The target is neuronal calcium sensor 1.

Target sequence: MGKSNSKLKPEVVEELTRKTYFTEKEVQQWYKGFIKDCPSGQLDSAGFQKIYKQFFPFGDPTKFATFVFNVFDENKDGRIEFSEFIQALSVTSRGTLDEKLRWAFKLYDLDNDGYITRDEMLNIVDAIYQMVGNTVELPEEENTPEKRVDRIFAMMDKPPDLRSELRAWSDLGD

Starting binder: LEELLEENFELEEELFSRPGPSFRQILFYHPVREIFDFFYQVGDEGGEEIIEFLLKKFKKMLSQ

Computed backbone of the complex, before any changes:
């Protein structure tokens, strides 16, 4: 886009201000930063992974970055546009507990109605372990993703119906 | 874990108190918060070492 498109159109800013917890000033500031790193206005999975590799150079963040990218990419076209980015940021940083949990359910899975299988849990934990690599020294009883997942499910006392557990956890303030 | 939660809130407040935090700072904040929320919600105190590592990196990134 040309120089005249270095800012969002007023109607887009107004829409995003209504859909997010950010002010108009914040929306424009985020857009300026987004375009600086992503001049095309769209961020693909490979670009997302490269940024994560800069944060975690001694591990392999590829798998975790792909999971997060897929949650941001709501229309599944393989690209994150600014509106998708800032709405996810609004929820994860300033959203209610319910909104944050709904966003987190997307990350954890979920071809099913909010139930997470052992394999799905293992994939997330494996992605975290790959990202931190051997820069974190873990006890032997927790030093593999499988051992970690086994401990998590053992603490729940029941079969993996995590949708109900996550919902119950969100209500702990009751 | 409670001390780590307090440290996370302090770093989060510092991030969002800045005029226009960088895009890269936000992308790093997001995974730290999601991993923290994950381990906290499942009650897995054994995740504390991973969280400590992530918070140390977050603090270093904010100091740059």
């Amino acid at each position: 886009m040309g120089k005249s498109n270095s800012k969002l159109k007023p109607e887009v800013v107004e829409e995003l201000t209504r859909k997010t917890y950010f002010t108009e000033k914040e929306v424009q500031q985020w857009y300026k930063g987004f375009i600086k790193d992503c001049p095309s206005g769209q961020l693909d999975s490979a670009g997302f992974q490269k940024i994560y590799k800069q944060f975690f150079p001694f591990g392999d963040p590829t798998k975790f970055a792909t999971f997060v990218f897929n949650v941001f990419d709501e229309n599944k076209d393989g690209r994150i546009e600014f509106s998708e980015f800032i709405q996810a940021l609004s929820v994860t940083s300033r959203g209610t507990l319910d909104e944050k949990l709904r966003w987190a359910f997307k990350l954890y899975d979920l071809d099913n109605d909010g139930y997470i299988t052992r394999d799905e849990m293992l994939n997330i934990v494996d992605a975290i372990y790959q990202m931190v690599g051997n820069t974190v020294e873990l006890p032997e009883e927790e030093n593999t993703p499988e051992k970690r997942v086994d401990r998590i499910f053992a603490m729940m006392d029941k079969p993996p119906d995590l949708r109900s557990e996550l919902r119950a956890w969100s209500d702990l303030g009751d | 874990l409670e001390e780590l939660l307090e440290e996370n809130f302090e770093l989060e407040e510092e991030l969002f108190s800045r005029p226009g935090p960088s895009f890269r700072q936000i992308l790093f904040y997001h995974p730290v918060r999601e991993i923290f929320d994950f381990f906290y919600q499942v009650g897995d105190e054994g995740g504390e070492e991973i969280i400590e590592f992530l918070l140390k990196k977050f603090k270093k990134m904010l100091s740059q």

All structures and all gains or losses in binding below are computed predictions, with no measurement to confirm them.

Trial 1 made the change Q41F in the binder's second helix. The starting design could not be placed reliably on the target, so Q41 had no contacts to assign. The modelled interface improved, and the variant became the reference. F41 lay against the target's P160, D161 and L162, suggesting that a large nonpolar ring supplied an anchor that glutamine could not.

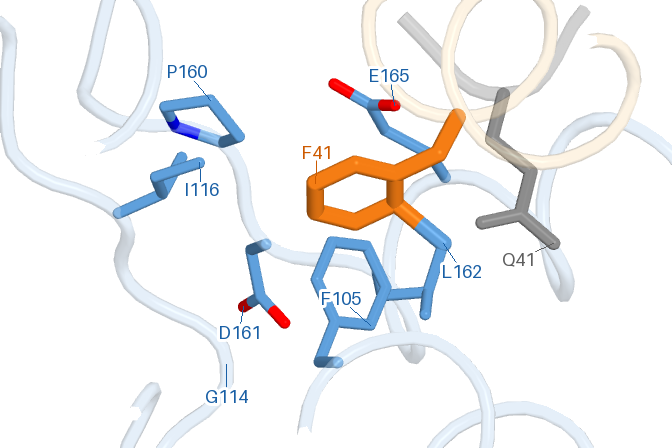
Q41F near the target's P160, D161 and L162, with the old side chain in gray, the new one in orange and target residues in blue. The close-ups each come from a single predicted structure, whose polar contacts are dashed; the description keeps to bonds found in a majority of the models.

Trial 2 was R24T/K57Q. Binder R24, in helix 2, hydrogen-bonded to the target's Q54, while K57, in helix 3, bonded to the backbone of target F55 and rested on F56. The pair was predicted to be deleterious. The variant's position became uncertain, so it is only a guess that the shorter, uncharged side chains missed those partners.

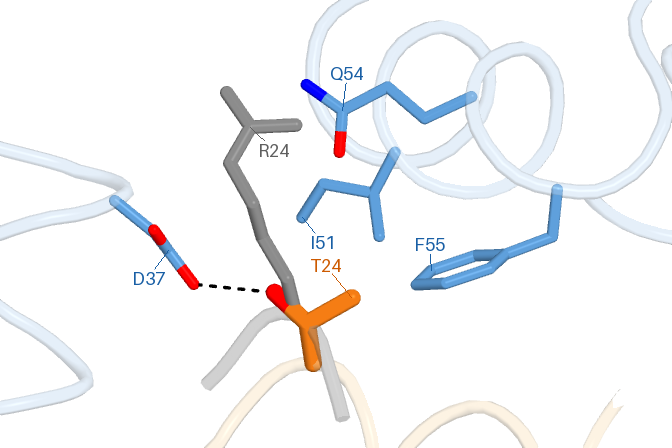
R24T with the target's D37, I51, Q54 and F55.

Trial 3 combined L5H/R18Q/F23H/G43I. In helix 1, L5 touched the target's W169, and in helix 2, F23 sat among target F34, D37, L43 and F85. Of the loop residues, R18 had no lasting partner and G43 grazed target M155. This variant underperformed badly in silico, with no dependable binding mode. Polar histidine in F23's largely hydrophobic pocket is a plausible cause, though any of the changes could have contributed.

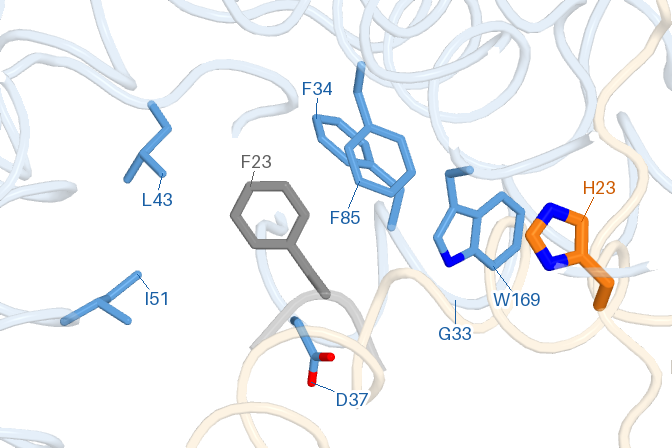
F23H, with the variant laid onto the earlier design's pose, among the target's F34, D37, L43 and F85.

Trial 4 tested H30Q/E34I in helix 2, where H30 contacted the target's F72, T92 and W103, and E34 lay against target A104 and L107. The modelled interface deteriorated. Without a trustworthy placement for the variant, the contacts offered no explanation.

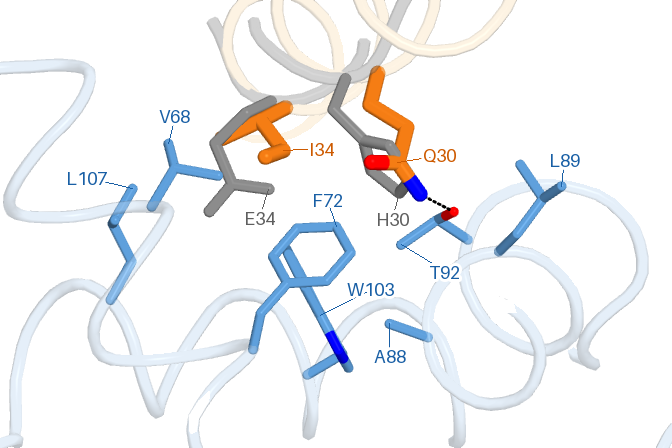
H30Q/E34I beside the target's F72, T92, W103 and L107.

Trial 5 changed a single helix 2 residue, F38I, where the ring nestled against the target's M121, I124 and V125. The variant was predicted to bind much worse and no longer settled into a clear position. Isoleucine is also hydrophobic, so this site probably needed the size or flat shape of phenylalanine.

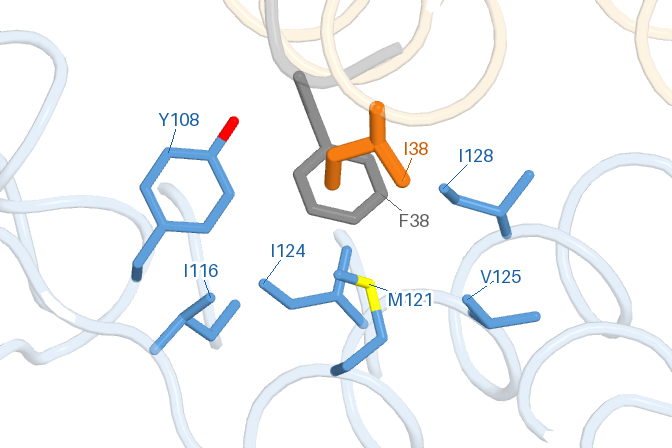
F38I among the target's Y108, M121, I124, V125 and I128.

Trial 6 was D44N, in the loop after helix 2. D44 formed a salt bridge with the target's R148 and also touched I152. The change was predicted to be deleterious, and the placement became unreliable. Asparagine keeps roughly the same shape without the charge, which points to the salt bridge as the useful feature.

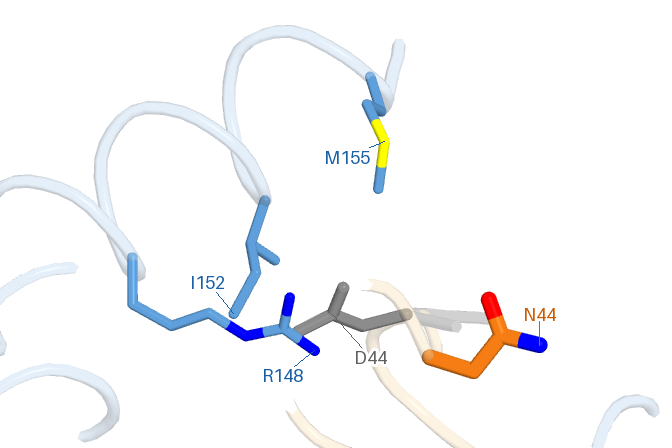
D44N with the target's R148, I152 and M155.

Trial 7 paired P31I with E49R. P31, in helix 2, touched the target's Y52 and F64, and E49, in helix 3, sat near the like-charged target E142. The variant outperformed the reference in silico and replaced it. I31 met target Y52, F55 and F56, and R49 lay along L138 and P139. Isoleucine restores a backbone NH to the helix and suits aromatic neighbours, while arginine removes a charge repulsion. Either could account for the gain.

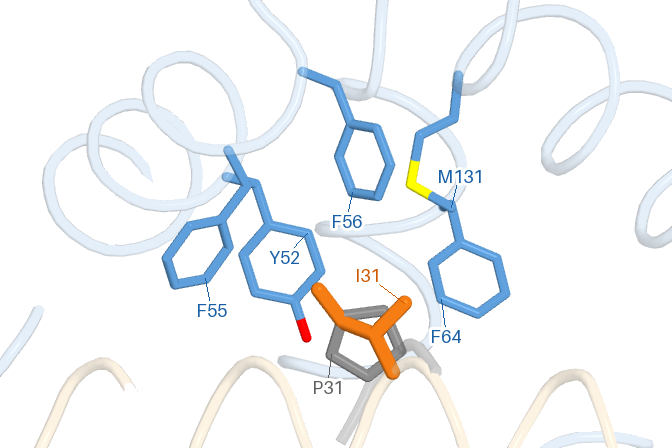
P31I with the target's Y52, F55, F56 and F64.

Trial 8 tried H30V alone, replacing the histidine that touched the target's F72, T92 and W103. The modelled interface deteriorated sharply. Valine kept only F72, and farther along the binder, Y40, V42 and D44 each lost some packing. A short, branched side chain probably could not span this site.

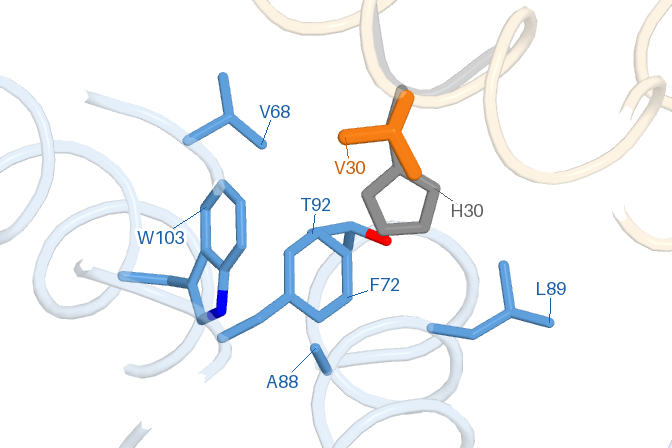
H30V near the target's F72, T92 and W103.

Trial 9 was F16L/F23A/H30Y/F41I. F16, in helix 1, touched the target's W30 and S93, while F23 and H30 held their earlier sites. F41 by now lay against target F105, Y108 and L162. The set was predicted to bind worse. L16 kept its partners and Y30 added target L89, but A23 lost L43 and F85, and I41 shifted to E165 and L166. Removing the rings at 23 and 41 may have outweighed anything tyrosine offered.

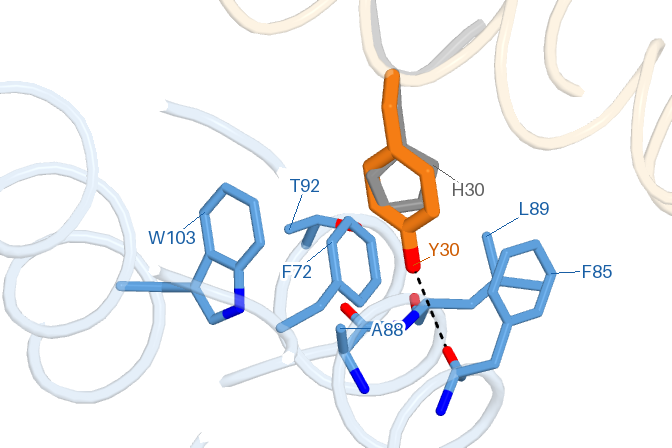
H30Y with the target's F72, L89, T92 and W103.

Trial 10 made R24W/E34L. R24 had a salt bridge to the target's D37, a hydrogen bond to Q54 and contact with F55, and E34 touched target W103 and L107. The variant underperformed in silico. W24 lay against target D37, I51, Q54 and F55, gaining a backbone hydrogen bond but losing arginine's polar links, and L34 met V68 and W103. As with R24T, losing arginine may have been costly, although neither trial isolated it.

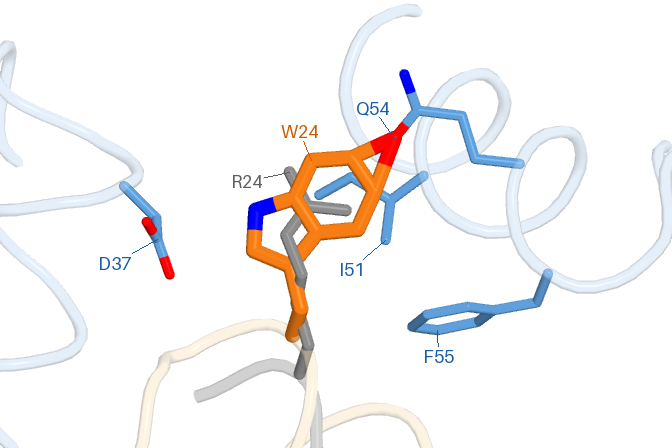
R24W beside the target's D37, I51, Q54 and F55.

Trial 11 tested E34I/V42F. E34 was still against the target's W103 and L107, and V42, near the end of helix 2, touched target M121 and I152. The combination was predicted to be beneficial and became the reference. I34 contacted target F64, V68 and W103, F42 extended to M156, and binder F41 picked up target L101 and W169. Nonpolar side chains plausibly suited both sites. Still, I34 and L34 had appeared in losing pairs, so removing the glutamate was no guarantee of a gain.

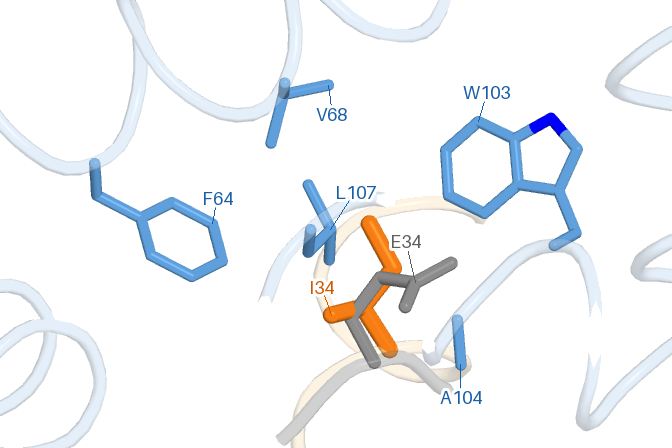
E34I among the target's F64, V68, W103 and L107.

Trial 12 combined Y29F/I35M/I50A/F53Y. In helix 2, Y29 touched the target's L89 and S93, and I35 touched F64 and I128. In helix 3, I50 covered target I128, Y129, V132 and L138, and F53 met F56, V132, T135 and V136. Predicted binding was far worse. F29 and M35 kept the same partners, but A50 only brushed V136, and Y53 lost V132 and T135. Weaker hydrophobic packing by helix 3 is the likeliest reading.

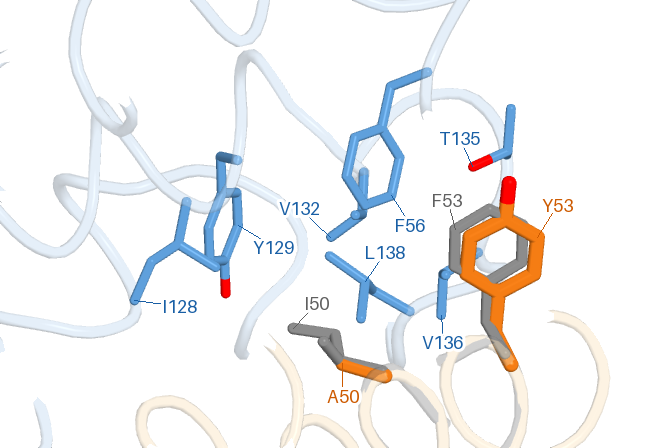
F53Y/I50A with the target's F56, I128, Y129, V132, T135, V136 and L138.

Trial 13 was N8I/E12K/G20N/R33Q. N8, in helix 1, had no regular partner. E12 in that helix, G20 in the next loop and R33 in helix 2 only skimmed the target's S93, Q29 and T92, respectively. The modelled interface improved, and all four changes were carried forward. K12 hydrogen-bonded to the backbone of target S93, despite lying near the positive R94. I8 stayed clear of the target, and N20 and Q33 remained marginal. The new bond may have helped, as may added contacts from binder F16, P19 and I34.

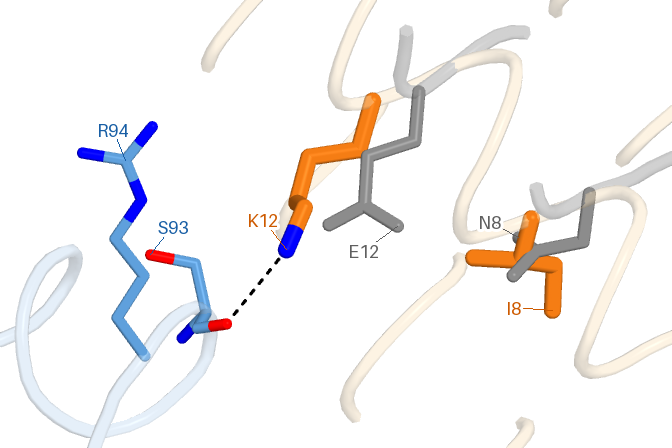
E12K/N8I, with the target's S93 and R94 drawn.

Trial 14 tried K12E/N20D/F28Y/F39Y. K12 held its bond to the target's S93, and N20 grazed K32. In helix 2, F28 rested on target F55 and F56, and F39 just reached R148. The set was predicted to be strongly deleterious. E12 lost the backbone bond, which its carboxylate cannot donate, and binder F16 lost target L89. Y28 kept its partners, while D20 and Y39 made only faint contact. The lost bond may have mattered, but the contacts did not explain so large a drop.

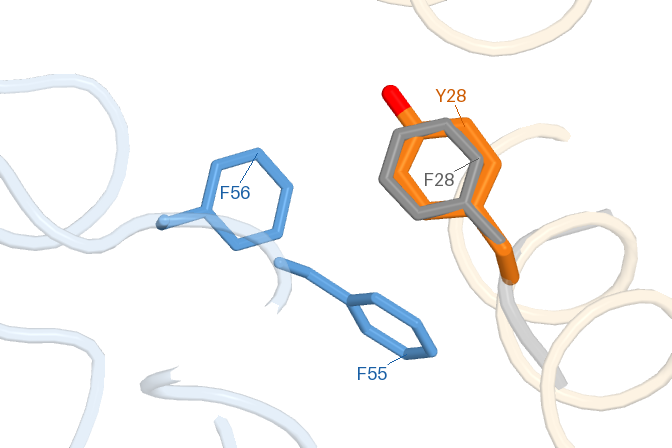
F28Y against the target's F55 and F56.

Trial 15 made L1M/E6K/H30Q/F42M. Near the N-terminus, L1 and E6 had no persistent contacts. H30 touched the target's F72, T92 and W103, and F42 was surrounded by target Y108, I116, M121, I152, M156 and L162. The variant outperformed in silico and became the reference. M1 and K6 stayed off the interface. Q30 gave up W103 but, unlike valine, reached T92 and hydrogen-bonded to it. M42 kept only M121 and I152, while binder F38 gained target I128. The new bond or an easier fit for flexible methionine could be responsible. Q30 and I34 had lost together in trial 4, so their value apparently depended on the surrounding sequence.

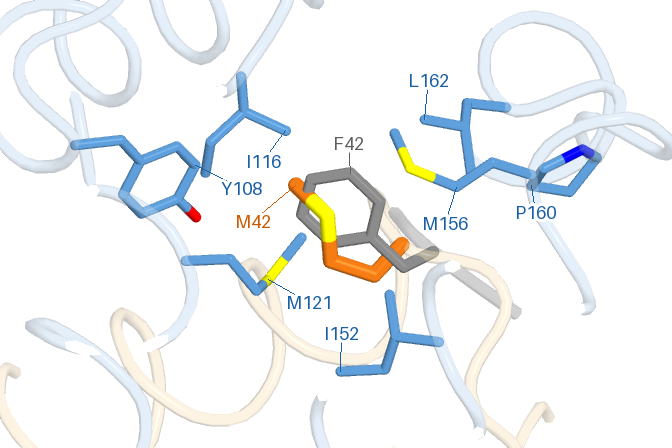
F42M among the target's Y108, I116, M121, I152, M156 and L162.

Trial 16 was F9L, at a helix 1 position with no sustained target contact. It was predicted to be neutral, and the reference stayed. L9 also had no partner, which fits the result, although binder R49 lost a salt bridge to the target's E142.

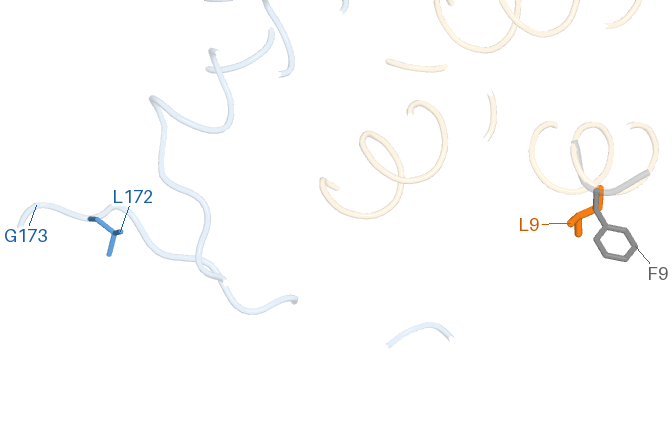
F9L, with the target's L172 and G173 drawn.

Trial 17 tested F9Y/K57R. F9 was off the interface, and K57 bonded to the backbone of the target's F55 and touched F56. The modelled interface was about as good as before, so neither change was kept. Y9 found no partner, and R57 preserved the hydrogen bond while losing F56, suggesting that either long, basic side chain could serve.

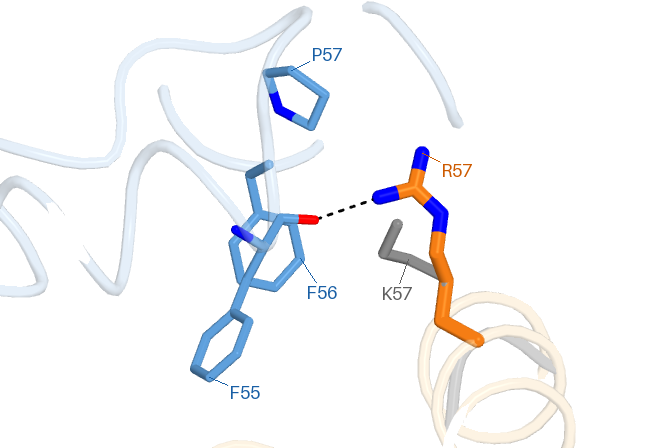
K57R beside the target's F55, F56 and P57.

The best design overall came from trial 15. It had a confidently modelled interface and was predicted to bind far better than the start.

Final binder: MEELLKEIFELKEELFSRPNPSFRQILFYQIVQIIFDFFYFMGDEGGERIIEFLLKKFKKMLSQ

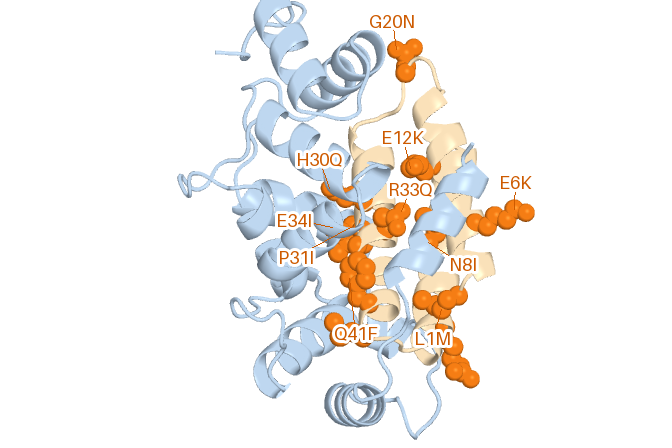
The final complex, with the target in pale blue, the binder in pale orange and side chains that differ from the start as orange spheres.

For this target, the predictions favor a long hydrophobic face on helix 2, supported by helix 3. The clearest evidence is for phenylalanine at binder position 38, against the target's Y108, M121, I124, V125 and I128, and at 41, which ended up beside target L97, L101 and A104 after shifting between models. Grouped changes also support a ring at 23 for the target's F34/L43/F85 pocket, isoleucine at 31 and 34, methionine at 42, and bulky nonpolar residues at 50 and 53 for the surface from target I128 to V136.

Around that core, the models favor well-placed polar groups, most clearly a negative charge at binder 44 for the target's R148. With less certainty, they favor arginine at 24 for target D37 and Q54, arginine at 49 near E142, a side chain at 30 long enough to reach T92, and hydrogen-bond donors at 12 and 57 for the backbone of target S93 and F55. Position 9 tolerated the substitutions tried. The changes predicted to be worth avoiding are shrinking F38, neutralizing D44, putting valine at 30 and, more tentatively, making 23, 50 or 53 smaller or more polar.